# Designing a nanobody against a Roseovarius DUF6916 protein

The target is a DUF6916 domain-containing protein from Roseovarius.

Target sequence: MKLTAALFEPHVGEDIIVHLDDGTPFPLKLENVNRATGPTAQGPDTDAADCTVFSLGLAGPPQPVIKALTYPMTLPGHDPIHLFISPHAQDDDATYYNIAVT

Starting nanobody, numbered sequentially like the target: QVQLQESGGGLVQAGGSLRLSCAASGSTYRILDMGWYRQAPGKEREFVAGIYFDGDTEYADSVKGRFTISRDNAKNTVYLQMNSLKPEDTAVYYCAVPGPSTSGNPFDDVDNIDYWGQGTQVTVSS

A model of the two together, with the target as the first chain:
């Protein structure tokens, strides 16, 4: 299955489960899906259902912070996928993560 | 919503040193990916140095070994220590916070920068 922005967009506000190396399920809230708009965008409209260049913004608890790695992840109603995730910001309420899909 | 305030620029003799600071305000973030860019007259804005959430650093080839980026998370402030300055380092230096990256490297595209400071002038005289 080809990963597209459209696959994730209906799940904004829902949890994606990151499966840690020790088997621990680690829920992260999907906050946004960002379609590519710069030099990697094709044509005049990135709304197409087949947009394959995008990023995901996710939020988790302020601690623990998961290390930047590729993890198995479960999106509700879908088979597990493997994505590289990295933390990029933290405040008192949350640690924020990015997944770049290219 | 993030405001960036640079300081520490000025006039310095070649071979000298300066330390730039960038304080981030108007944000609840305690830790961010942050970086420095510069723009010389008639040239495009270019990457200088970056510091990642985890403390890893990255430098443009032209400044490696001379410049050091560091961060004080308690003050939400990033520093650029500039040693062995050359006339070709003369530029306006900008603090930057990147947005979400679709390439995996938040600093590799100047168009991926969500927030810029107003800049601080560094002038290196011979």
């Amino acid at each position: 299955m080809k990963l597209t922005a459209a696959l994730f967009e209906p799940h904004v506000g829902e949890d994606i489960i990151v499966h840690l190396d020790d088997g621990t399920p680690f829920p992260l809230k999907l906050e946004n899906v960002n379609r590519a708009t710069g030099p990697t965008a094709q044509g005049p409209d990135t709304d197409a259902a087949d947009c394959t260049v995008f990023s995901l913004g996710l939020a988790g608890p302020p601690q623990p912070v998961i290390k930047a790695l590729t993890y198995p992840m479960t999106l509700p109603g879908h088979d597990p996928i493997h994505l590289f995730i990295s933390p990029h910001a933290q405040d008192d309420d949350a640690t924020y993560y990015n997944i770049a899909v290219t | 919503q993030v405001q960036l305030q640079e300081s520490g620029g000025g006039l310095v003799q070649a071979g000298g040193s300066l330390r730039l600071s960038c304080a981030a305000s108007g944000s609840t973030y305690r830790i961010l990916d942050m970086g420095w860019y510069r723009q010389a007259p008639g040239k495009e804005r270019e990457f200088v140095a970056g510091i990642y959430f985890d403390g890893d650093t990255e430098y443009a080839d032209s400044v490696k070994g001379r410049f050091t980026i560091s961060r004080d998370n308690a003050k939400n402030t990033v520093y650029l220590q500039m040693n062995s300055l050359k006339p070709e380092d003369t530029a306006v230096y900008y603090c930057a916070v990147p947005g979400p990256s679709t390439s995996g490297n938040p600093f590799d595209d100047v168009d991926n920068i969500d927030y810029w400071g107003q800049g601080t002038q560094v002038t290196v005289s011979s």

All structures and mutation effects described here come from computer predictions, and none has been measured.

## CDR1 and CDR3

The first design puts valine in place of the nanobody's Tyr29, which lies against target Ala89 and Tyr96, and phenylalanine in place of Thr102, which meets target Ala36, Phe54 and Ser55. The modelled interaction gets weaker than in the starting sequence, our initial reference. No reliable pose emerges, so neither mutation can be singled out.

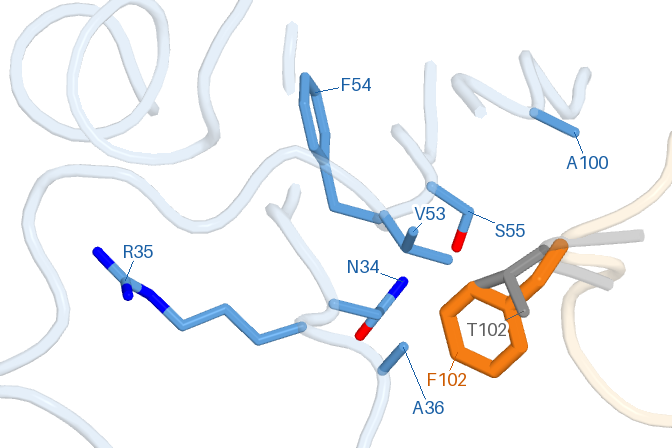
Phenylalanine in place of Thr102 near target Ala36, Phe54 and Ser55, with the old side chain gray, the new one orange and the target blue. Here and below, any dashes link polar atoms that lie close in one sampled model; the text follows the consensus of the predictions, so the two can differ.

Leu32 of CDR1 rests on target Ala89. Phenylalanine in place of this leucine is disfavored by the calculation. The complex has no dependable pose, though one possibility is that a rigid ring needs more room than this spot offers.

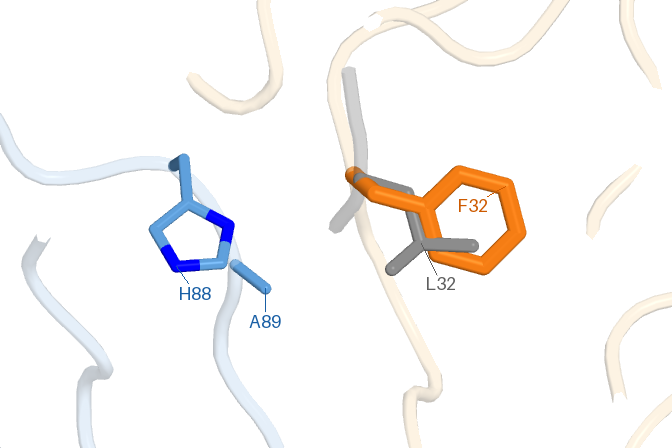
Phenylalanine in place of Leu32, with target His88 and Ala89.

In CDR3, arginine goes in place of Gly104, which only grazes target Ala100. This is predicted to improve binding, and the design becomes the reference. Arg104 reaches target Phe84, while the nanobody's Pro100 and Thr102 pick up target Asn34 and Val53, respectively. Arginine's long chain and flat, charged tip suit aromatic surfaces, so it may help seat the loop.

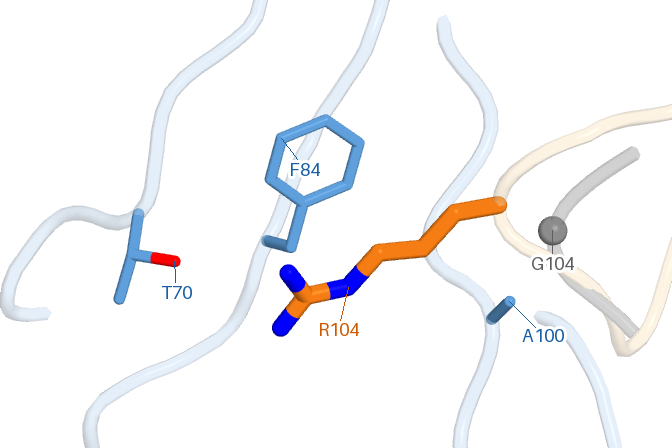
Arginine in place of Gly104, with target Thr70, Phe84 and Ala100.

## Around target Pro87 to Gln90

The next design has alanine in place of Ile31 and tyrosine in place of Phe53. Ile31 lies against target Gln90 and shares a backbone hydrogen bond with it; Phe53, in CDR2, covers target Val65 and Pro87 through Gln90. The predicted effect is negative. Ala31 loses Gln90 and just brushes target His88, while Tyr53 shifts to target Lys67, Ala68 and Pro87, hydrogen-bonding to the Ala68 backbone. Both have loosened their hold on the strand, and either could be responsible.

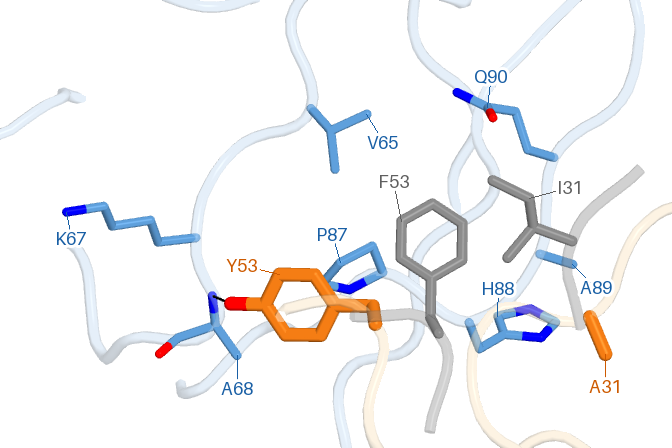
Alanine in place of Ile31 and tyrosine in place of Phe53, with target Val65, Lys67, Ala68 and Pro87 through Gln90.

Asp33 of CDR1 sits against target His88, their backbones hydrogen-bonded. With tyrosine in place of Asp33, the modelled interaction gets much weaker. The placement of the nanobody becomes uncertain; perhaps the bulky ring prevents the close approach that backbone pairing requires.

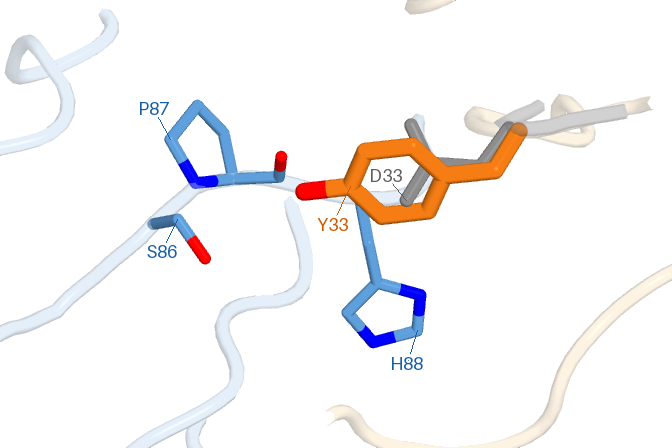
Tyrosine in place of Asp33, overlaid on the reference pose beside target Ser86, Pro87 and His88.

## CDR3 and the neighbouring CDR1 contacts

Proline in place of Arg104 replaces the side chain lying on target Phe84. The mutation is predicted to weaken binding. Pro104 makes no lasting contact with the target, consistent with this position needing reach, and its ring may also constrain the loop.

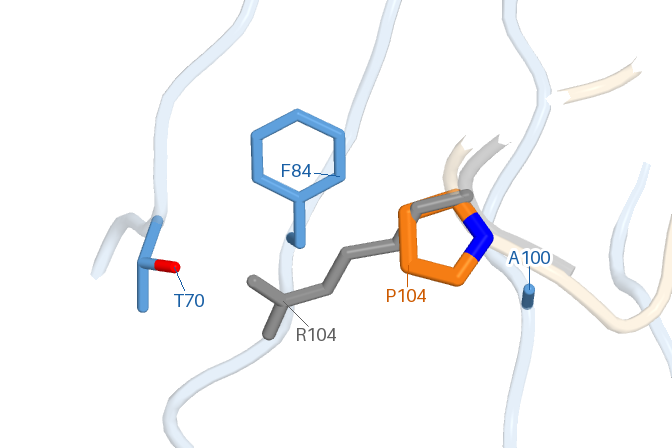
Proline in place of Arg104, with target Thr70, Phe84 and Ala100.

Back in CDR1, glutamate goes in place of Ile31, which holds target Gln90 through both packing and a backbone bond. The calculation disfavors it. The hydrogen bond survives but the packing goes, suggesting that a charged side chain substitutes poorly for the branched, nonpolar one.

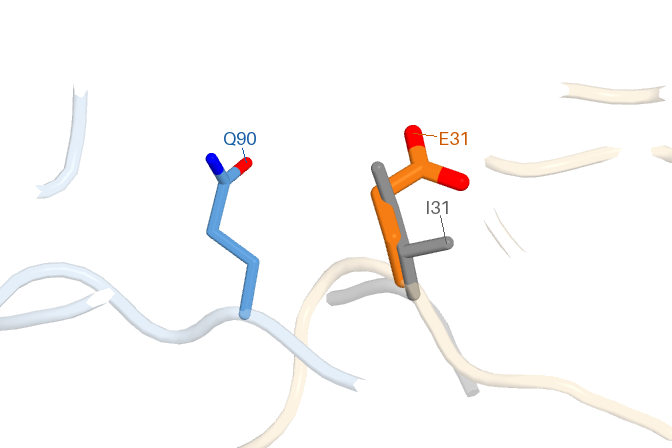
Glutamate in place of Ile31, beside target Gln90.

The nanobody's Pro100 touches only target Asn34. Tyrosine in place of Pro100 is predicted to strengthen binding, and joins Arg104 in the reference. Tyr100 spreads across target Asn32, Asn34, Gly57, His88 and Asn98, and hydrogen-bonds to Asn32. Since glycine has no side chain, Gly57 plausibly leaves room for the ring, while the polar rim suits a hydroxyl-bearing aromatic.

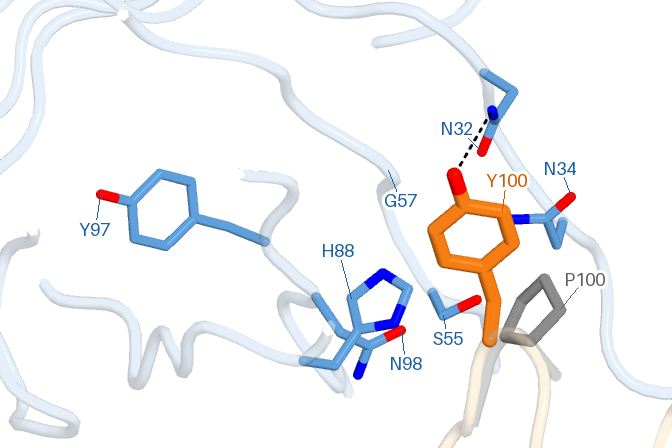
Tyrosine in place of Pro100, with target Asn32, Asn34, Gly57, His88 and Asn98.

Next come phenylalanine in place of Tyr29, the partner of target Ala89 and Tyr96, and aspartate in place of Ser101, whose backbone hydrogen-bonds to target Asn98. The predicted effect is strongly negative. Without a trustworthy pose, the contacts cannot tell us whether the missing hydroxyl, the added charge or both matter.

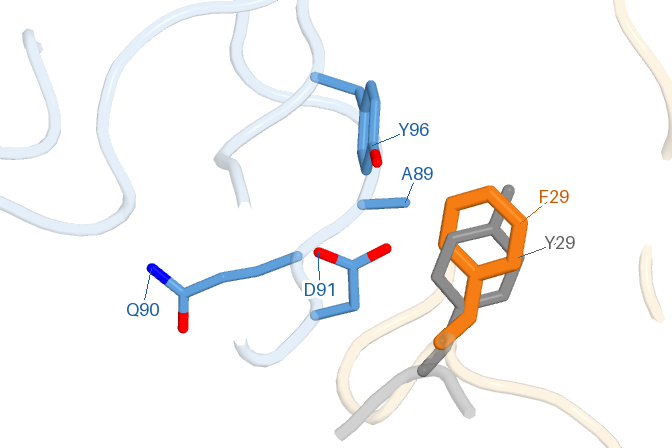
Phenylalanine in place of Tyr29, with target Ala89, Gln90, Asp91 and Tyr96.

Phenylalanine in place of Tyr29 is then paired with glycine in place of Arg104, altering the residues that meet target Ala89, Tyr96 and Phe84. This combination is predicted to impair binding. Phe29 keeps the tyrosine's partners, and the nanobody's Arg30 gains a bond to the backbone of target Asp91, but Gly104 merely skims target Ala100. Losing Phe84 is the likelier cause, given the earlier results at position 104, although Phe29 may contribute.

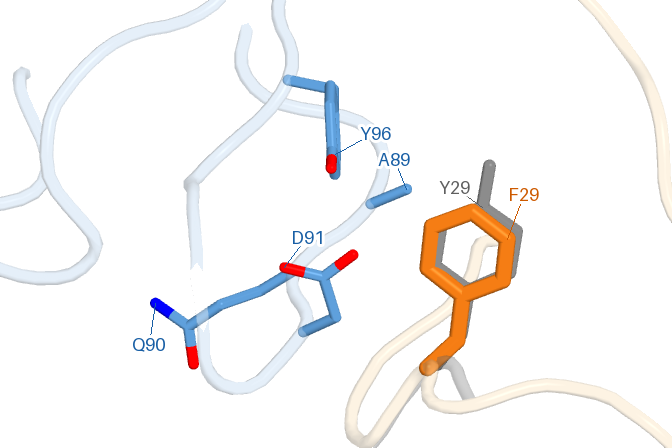
Phenylalanine in place of Tyr29, near target Ala89 and Tyr96.

Another design puts glutamate in place of Phe53, which covers target Val65 and Pro87 through Gln90, and arginine in place of Tyr100, which spans the patch around target Gly57 and His88. The modelled interaction gets far weaker, and no convincing pose is found. Exchanging two broadly contacting rings for flexible, charged chains probably sacrifices packing, but their separate costs are unknown.

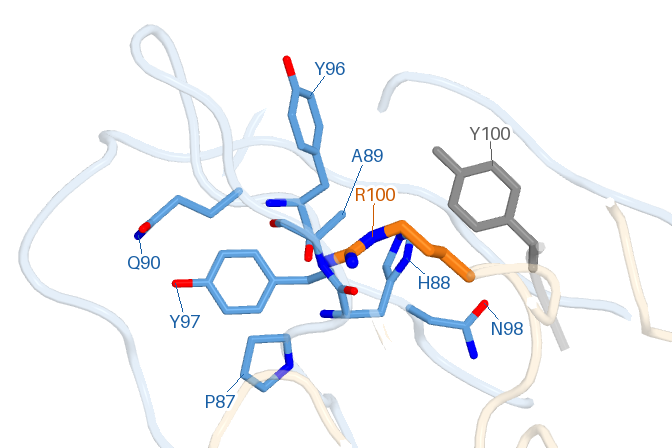
Arginine in place of Tyr100, overlaid on the reference pose near target His88, Tyr96 and Asn98.

## CDR1 beside target Gln90 to Asp92

Arg30 pairs its backbone with target Gln90 and forms a salt bridge with target Asp92. Tyrosine in place of Arg30 is disfavored by the calculation. Tyr30 keeps the backbone pairing, lies along target Gln90 to Asp92 and bonds to the Asp91 backbone; the nanobody's Thr28 and Tyr29 also reach Asp91. These additions apparently cannot replace a positive charge beside two aspartates.

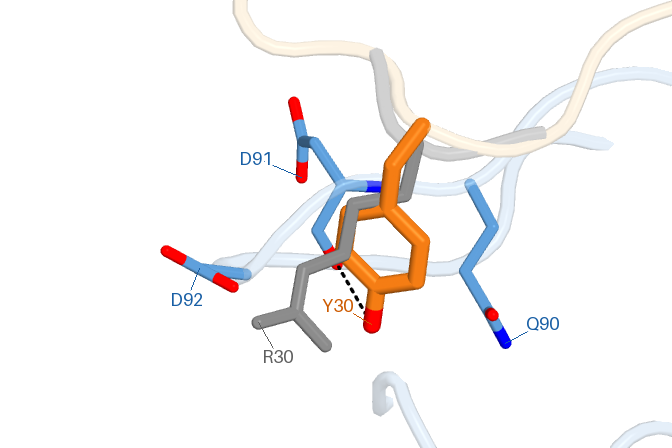
Tyrosine in place of Arg30, with target Gln90, Asp91 and Asp92.

Tryptophan in place of Tyr29 enlarges the ring facing target Ala89 and Tyr96. Predicted binding is essentially unchanged, so the reference keeps tyrosine. Trp29 retains both partners and adds target Gln90 and Asp91. There seems to be room for a larger aromatic, with little reward for the extra surface.

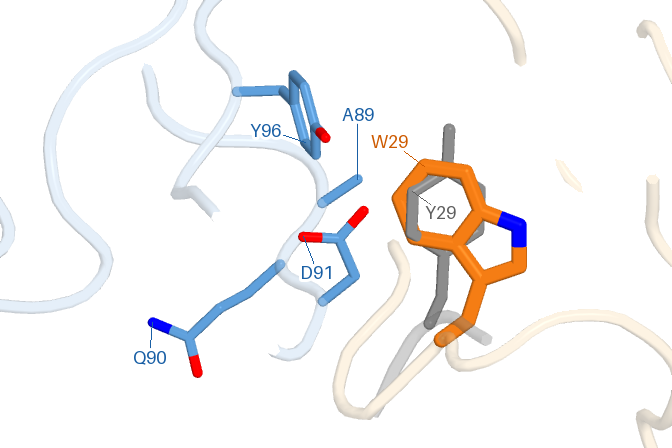
Tryptophan in place of Tyr29, with target Ala89, Gln90, Asp91 and Tyr96.

## CDR3 near target Phe54 and CDR1 near target Ala89

Threonine in place of Tyr29 comes with isoleucine in place of Thr102. The tyrosine contacts target Ala89 and Tyr96, and Thr102 now rests on target Ala36, Val53 and Phe54. The pair is predicted to weaken binding greatly. Ile102 keeps those partners, whereas Thr29 only glances off target Gln90. That points toward the lost ring, though neither mutation is tested alone.

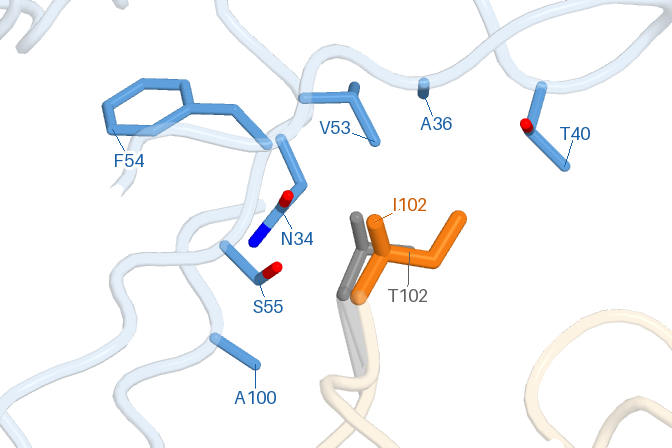
Isoleucine in place of Thr102, with target Ala36, Val53 and Phe54.

The nanobody's Ser103 lightly brushes target Asn98 and Ala100. With threonine in place of Ser103, the predicted effect is neutral, and the reference stands. Thr103 makes only a faint contact with target Ala100, and Arg30 gains a bond to the backbone of target Asp91. This peripheral position seems indifferent to an extra methyl group.

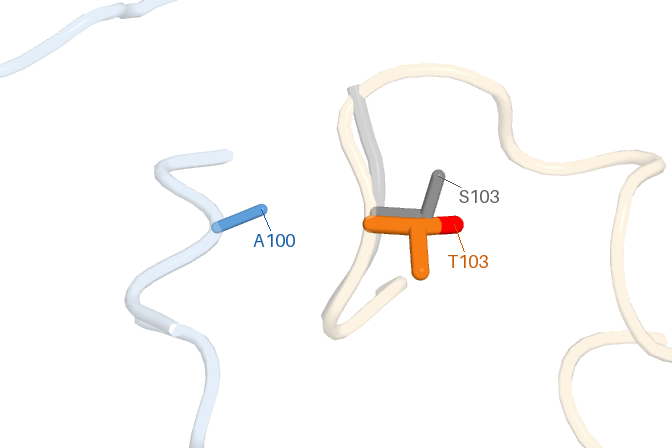
Threonine in place of Ser103, beside target Ala100.

Alanine in place of Leu32, which touches target Ala89, is combined with glutamate in place of Thr102, which touches target Ala36, Val53 and Phe54. The modelled interaction gets stronger, and both mutations enter the reference. Each new residue keeps its predecessor's partners, and Tyr29 adds target Gln90. A smaller residue 32 might let CDR1 settle more snugly, but Glu102 shows no salt bridge, and the contacts do not reveal which mutation helps.

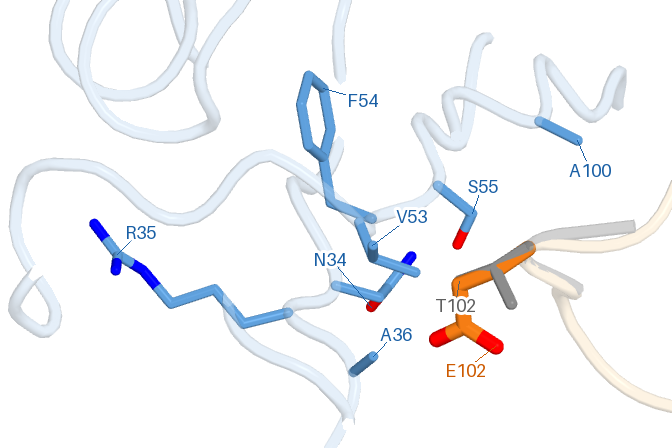
Glutamate in place of Thr102, with target Ala36, Val53 and Phe54.

## What the target asks of a binder

The best design carries Ala32, Tyr100, Glu102 and Arg104. Its interface is modelled with confidence, and it is predicted to bind far better than the starting nanobody.

Final sequence: QVQLQESGGGLVQAGGSLRLSCAASGSTYRIADMGWYRQAPGKEREFVAGIYFDGDTEYADSVKGRFTISRDNAKNTVYLQMNSLKPEDTAVYYCAVPGYSESRNPFDDVDNIDYWGQGTQVTVSS

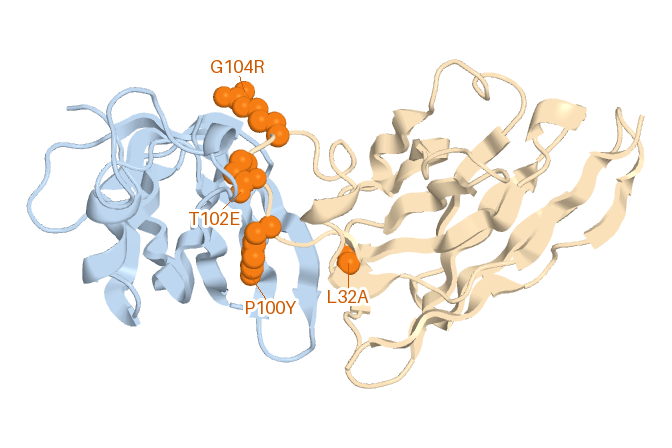
The whole final complex, with the target pale blue, the nanobody pale orange and the side chains that differ from the start as orange spheres.

The predictions favor a CDR1 that pairs with the target's backbone, through Arg30 and Ile31 to target Gln90 and through Asp33 to target His88. They prefer a large aromatic at 29, tyrosine or tryptophan, against target Ala89 and Tyr96, and a positive charge at 30 for target Asp92. Isoleucine at 31 and a compact, nonpolar residue at 32 fit this stretch, with Phe53 of CDR2 covering target Val65 and Pro87 through Gln90.

In CDR3, the clearest predicted gains come from tyrosine at 100, over target Gly57 and its polar neighbours, and arginine at 104, reaching target Phe84. The backbone of Ser101 holds target Asn98, and position 103 accepts serine or threonine. Glu102 is favored together with Ala32, its individual value unknown.

The calculations argue against bulky rings at 32 and 33, glutamate at 31, giving up the salt bridge at 30, and glycine or proline at 104. Small residues at 29, replacements for Phe53, arginine at 100, aspartate at 101 and larger hydrophobic residues at 102 are also suspect, though each appears only alongside another mutation.